Student: The target is 5-formyltetrahydrofolate cyclo-ligase from Nitrososphaeria: MSGNKDLLRIRFLSFRKNLSSYDVFIKSWFAQENFLNSIFFSKSKAIGVYYPILNEVQTFRIIRKSLLLKKRVCLPRMQDGKITFHSITNLNNLKTGKYNIKEPLLKVNYECENIDTLITPGIVFDRLGYRIGYGKGYYDGFLERFSKSKNNITSIGLGYEFQIILEFIPYEPHDIKLDVLITNKEIVLT

The starting minibinder is: MITKESDLTPGERKDIKELKRLMKEFKQGKLTTDEELERLERLFEFVAESFEDAEALEAVLDEIVE

Tutor: All structures here, and all effects on binding, are computed rather than measured.

Student: The first mutant combines F44L, E45D and E58D. Binder Phe44 rests on target Phe25, Ile26 and Trp29; Glu45 forms salt bridges with target Arg61 and Lys65; Glu58 meets target Phe30 and Lys185. Do these mutations hurt or help?

Tutor: They hurt predicted binding, so the starting design remains the running best. The mutant has no reliable placement on the target. Shorter acids might miss their partners, but no single mutation can be blamed.

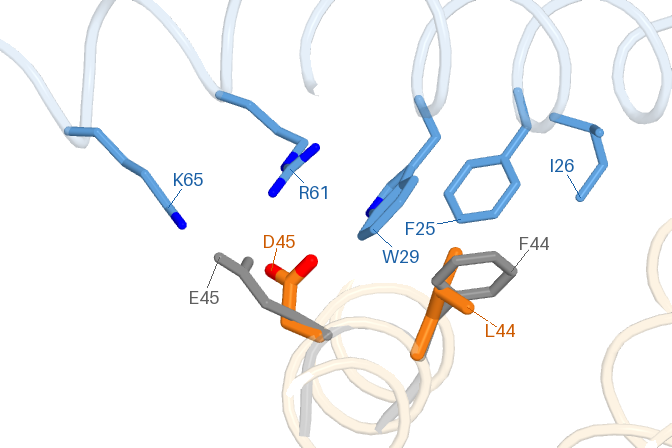
F44L and E45D on the earlier pose near target Phe25, Trp29, Arg61 and Lys65, with old side chains gray, new ones orange and target residues blue. The close-ups each come from a single predicted structure, whose polar contacts are dashed; the text goes by what most predictions agree on, which may be fewer bonds.

Student: Binder Met23 lies against target Tyr22 and Ile26, and Glu58 pairs with target Lys185. With M23Q and E58K, does the binder become less sticky?

Tutor: Yes, far less sticky in the prediction, and no dependable pose emerges. A polar amide on a greasy patch could be costly, as could a lysine facing another lysine.

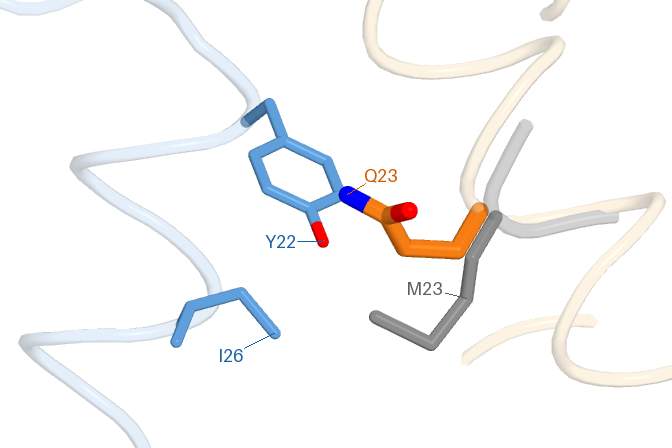
M23Q overlaid on the earlier pose, beside target Tyr22 and Ile26.

Student: Leu57, in the binder's third helix, touches target Trp29 and Phe30. Does binding get worse or better with L57F?

Tutor: Better, most likely, and this becomes the running best. Phe57 keeps both partners, and binder Leu61 now reaches target Phe30 too. The broader ring probably covers this aromatic surface more fully.

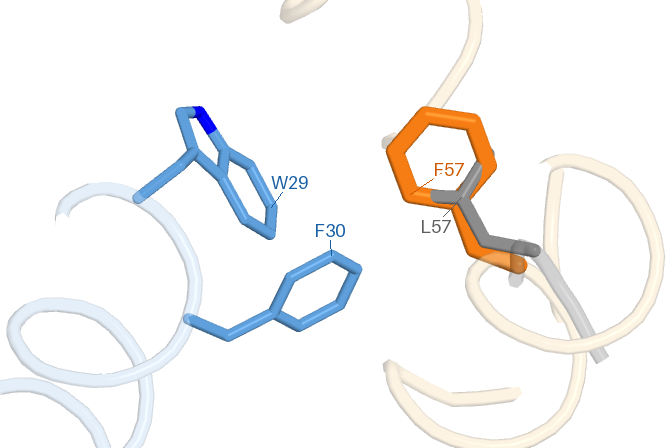
L57F with target Trp29 and Phe30.

Student: Phe26, in the binder's first helix, sits on target Ser21, Tyr22 and Phe25. Does F26M improve complementarity?

Tutor: No, modelled binding worsens, so Phe26 stays. Methionine touches the same residues, while binder Leu40 gains target Phe25 and binder Ala54 loses target Phe30. A flexible chain may fit less firmly here, though the contacts don't settle it.

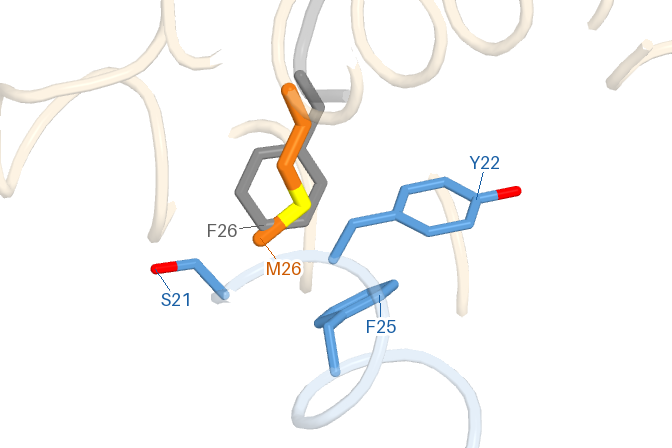
F26M with target Ser21, Tyr22 and Phe25.

Student: Predict the consequence of M1K, F26L and I64V for target engagement. Of the old residues, only Phe26 has steady contacts, with target Ser21, Tyr22 and Phe25.

Tutor: Probably no change, and the running best stands. Leu26 keeps those partners and Val64 grazes target Tyr22. Binder Leu40 gains target Phe25, but contacts with target Trp29, Phe30 and Lys185 are lost, and binder Arg42 nears the similarly charged target Arg64. Gains and losses may cancel.

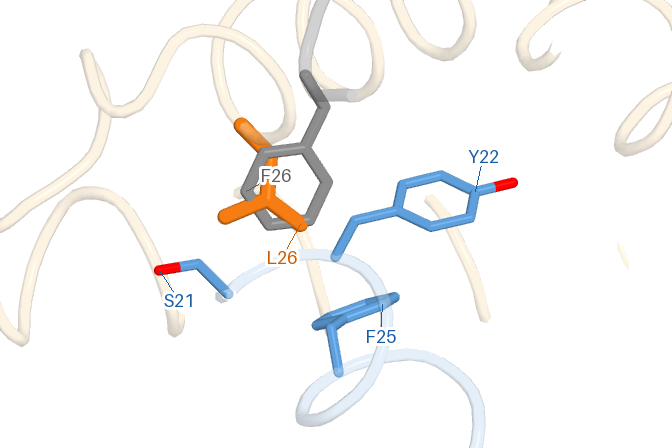
F26L with target Ser21, Tyr22 and Phe25.

Student: Glu41, in the binder's second helix, leans on target Phe25. Claim: the E41D mutant and the running best bind about equally. True or false?

Tutor: False; it is predicted to bind worse. The binder shifts, Asp41 only brushes target Trp29, Arg61 and Arg64, and binder Phe57 leaves target Trp29. The charge is unchanged, so glutamate's extra carbon likely matters for lying against the ring of target Phe25.

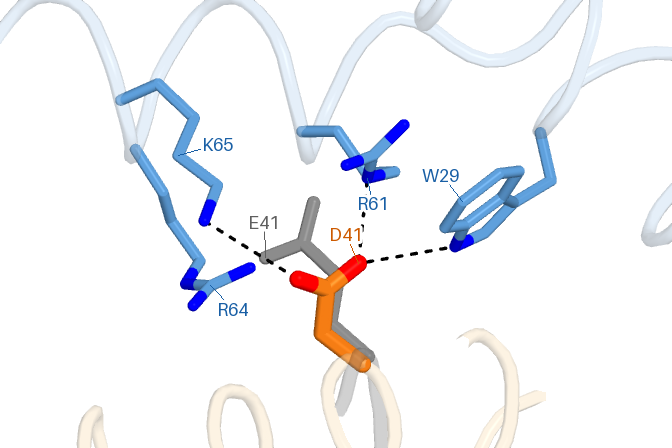
E41D near target Trp29, Arg61, Arg64 and Lys65, with the old binder overlaid on the new pose.

Student: Do F44Y, E58D and L61R hurt or help? Binder Phe44 covers target Phe25, Ile26 and Trp29. Glu58 and Leu61 both touch target Phe30, and Glu58 also pairs with target Lys185.

Tutor: They hurt predicted binding badly, leaving no trustworthy pose. An added hydroxyl, a shortened acid and a new charge all land by hydrophobic surface. Any of them could be responsible.

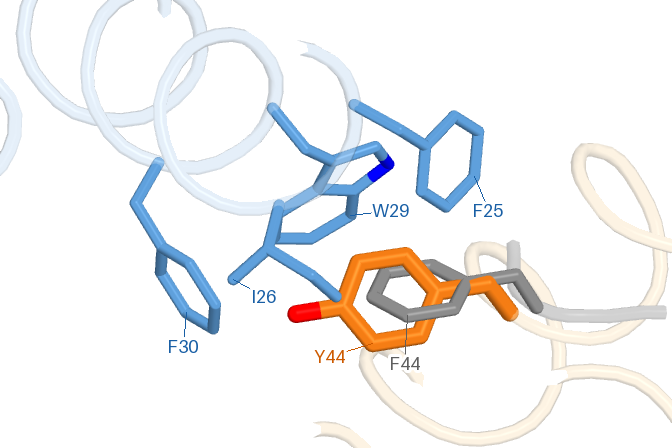
F44Y on the earlier pose, among target Phe25, Ile26, Trp29 and Phe30.

Student: Glu38, in the binder's second helix, has no steady target contact. Does E38D make the binder less sticky?

Tutor: No, it is expected to be about equally sticky, and Glu38 stays. Asp38 finds no lasting partner either, so shortening the acid probably costs little in this pose.

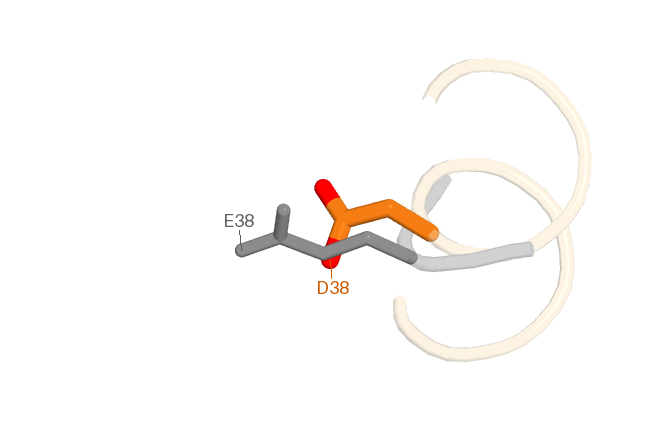
E38D, with no target residue near enough to draw.

Student: Is binding worse or better with I2V, F26L and E45D? Binder Ile2 is in a loop without steady contacts, and Phe26 sits on target Ser21, Tyr22 and Phe25. Glu45 hydrogen-bonds to target Trp29 and pairs with target Arg61 and Lys65.

Tutor: Most likely better, and all three enter the running best. Leu26 keeps its partners. Asp45 retains the hydrogen bond and the bridge to target Arg61, now packing against it too, but gives up target Lys65. Binder Leu40 gains target Phe25, Glu41 gains target Arg61, and Arg42 approaches target Arg64, while Ala54 leaves target Phe30 and Glu58 leaves target Lys185. The second helix may sit more snugly, but the credit can't be divided.

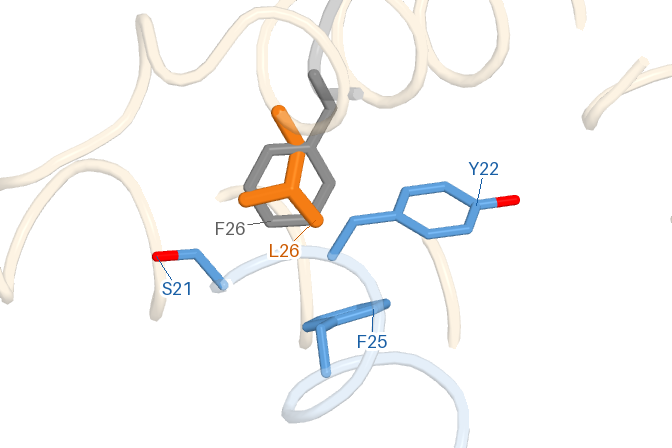
F26L beside target Ser21, Tyr22 and Phe25.

Student: Met23, in the binder's first helix, now touches target Tyr22, Phe25 and Ile26. Does M23L improve complementarity?

Tutor: No, computed binding is essentially unchanged, so Met23 stays. Leucine holds target Tyr22 and Phe25 but misses Ile26. It seems a comparable hydrophobic filler in this setting.

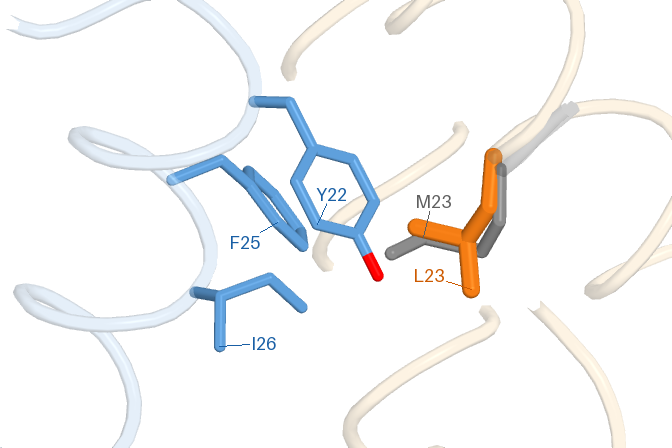
M23L with target Tyr22, Phe25 and Ile26.

Student: Predict the consequence of F44A. Phe44, in the binder's second helix, spans target Phe25, Ile26 and Trp29.

Tutor: Probably stronger engagement, making this the running best. Ala44 touches only target Trp29, binder Ala54 regains target Phe30, and binder Met23 loses target Ile26. Fewer contacts at position 44 don't explain a gain by themselves. Perhaps removing bulk lets the helices settle around the target's own large rings.

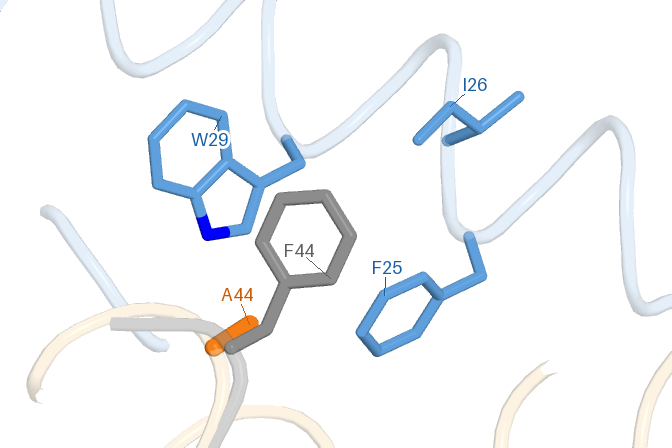
F44A with target Phe25, Ile26 and Trp29.

Student: Binder Leu26 rests on target Ser21, Tyr22 and Phe25, and Arg42 presses against target Arg64 despite their like charges. Claim: a mutant with L26F and R42D binds about as well as the running best. True or false?

Tutor: False; its predicted binding is far worse. Phe26 keeps the same partners, but Asp42 makes no steady contact. Target Arg64 trades its salt bridge with binder Asp45 for one with Glu38, and binder Met23 regains target Ile26. The contacts don't explain so large a drop. The restored ring may crowd the interface, or the arginine's packing may be missed.

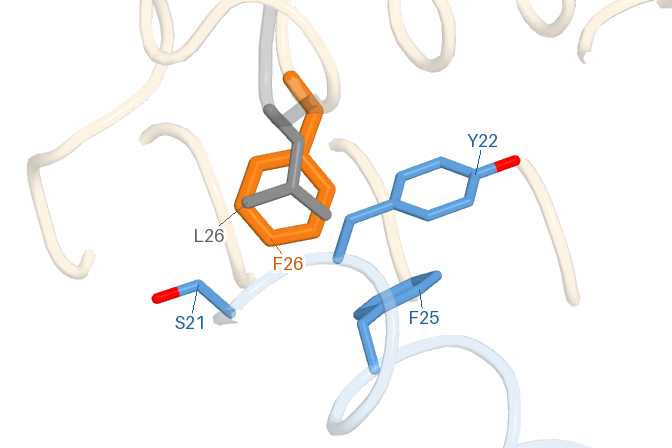
L26F with target Ser21, Tyr22 and Phe25.

Student: With Ala44 in place, binder Met23 touches target Tyr22 and Phe25. Does M23L hurt or help here?

Tutor: It helps, by the prediction, and joins the running best. Leu23 keeps both and adds target Ile26. This mutation was neutral alongside binder Phe44, so the room left by alanine may let the branched side chain fit better.

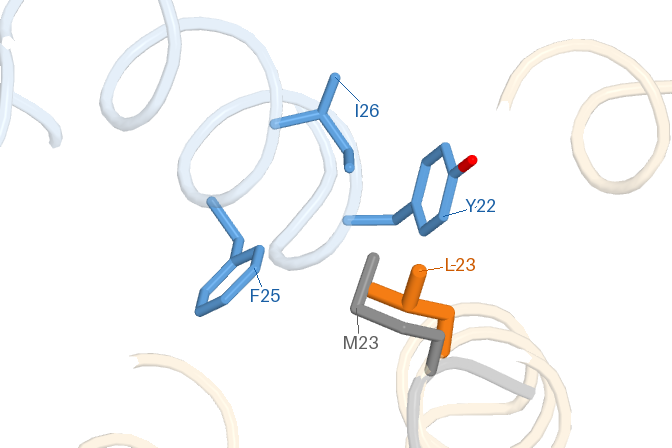
M23L beside target Tyr22, Phe25 and Ile26.

Student: Ile64, near the end of the binder's third helix, just grazes target Tyr22. Does I64V make the binder less sticky?

Tutor: No, about equally sticky as modelled, so Ile64 stays. Valine does rest on target Tyr22, but trading one branched hydrophobic residue for another apparently matters little at this edge.

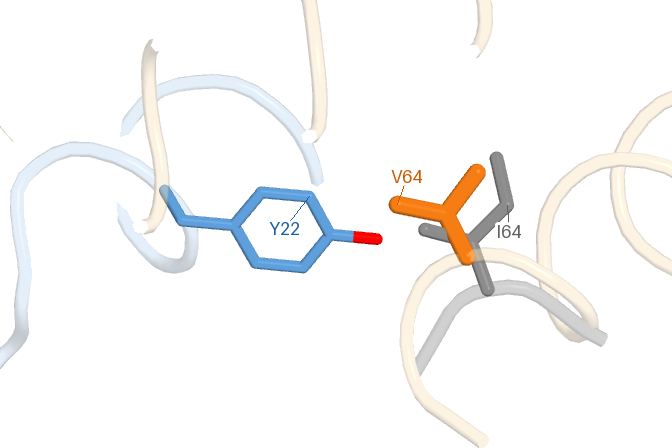
I64V with target Tyr22.

Student: Neither Phe46, in the binder's second helix, nor Val65, in its third, touches the target steadily. Is binding worse or better with F46K and V65M?

Tutor: Better, most likely, and both go into the running best. Lys46 makes no steady contact, while Met65 reaches target Tyr22. Binder Ala44 gains target Phe25, and Leu23 loses target Ile26. Methionine's length plausibly extends the hydrophobic contact, though an indirect contribution from Lys46 can't be excluded.

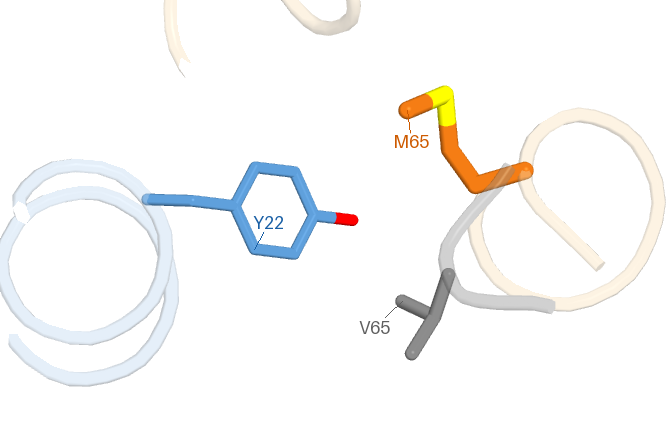
V65M with target Tyr22, the old binder overlaid on the new pose.

Student: Binder Lys27 lies on target Tyr22, Leu37 skims target Phe25, and Glu38 now packs and pairs with target Arg64. Do K27G, L37Q and E38R improve complementarity?

Tutor: No, predicted binding worsens greatly, and the binder adopts a different pose. Gly27 only brushes target Phe30, while Gln37 and Arg38 have no steady partners. Glycine removes packing and can loosen a helix, and the charge reversal could repel target Arg64, but these effects can't be separated.

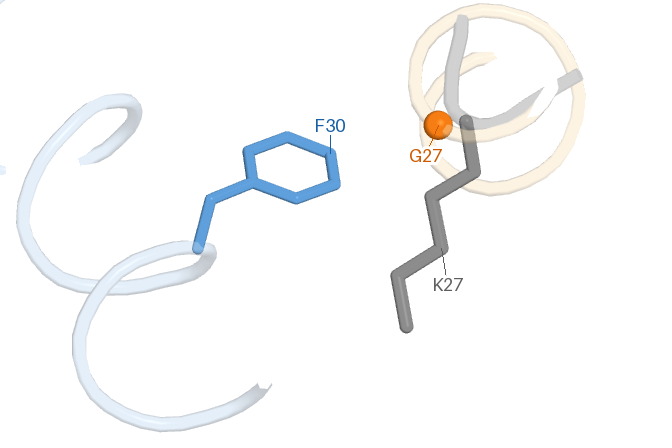
K27G with target Phe30, the old binder overlaid on the new pose.

Student: Which design is best overall?

Tutor: The one carrying I2V, M23L, F26L, F44A, E45D, F46K, L57F and V65M. It is predicted to bind far better than the start, with a confidently modelled interface: MVTKESDLTPGERKDIKELKRLLKELKQGKLTTDEELERLERLADKVAESFEDAEAFEAVLDEIME

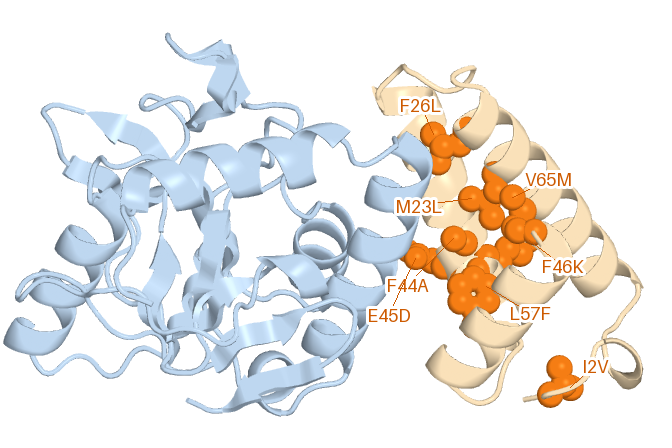
The final complex, with the target pale blue, the binder pale orange and side chains that differ from the start as orange spheres.

Student: What does this target want from a binder?

Tutor: The predictions favor a well-fitted hydrophobic surface over its helical aromatic residues. Binder Leu23 and Leu26 cover target Tyr22 and Phe25, with Lys27 and Met65 also on the tyrosine and Leu40 on the phenylalanine. An aromatic ring at binder position 57 suits target Trp29 and Phe30, supported by Ala48, Ala54, Glu58 and Leu61. At position 44, facing target Phe25 and Trp29, small alanine is preferred to phenylalanine.

Beside that patch, they favor acids facing the target's arginines: binder Glu38 and Glu41 for target Arg64, and Asp45 for target Arg61 and a hydrogen bond to target Trp29.

They disfavor shortening binder Glu41 or putting methionine at position 26. Polar replacements on the aromatic patch, charge reversals at binder positions 38, 42 and 58, and glycine at 27 also look risky, though those appear only in combined mutants. Fit seems to count for more than size, and a mutation that is neutral in one design may help once nearby residues change.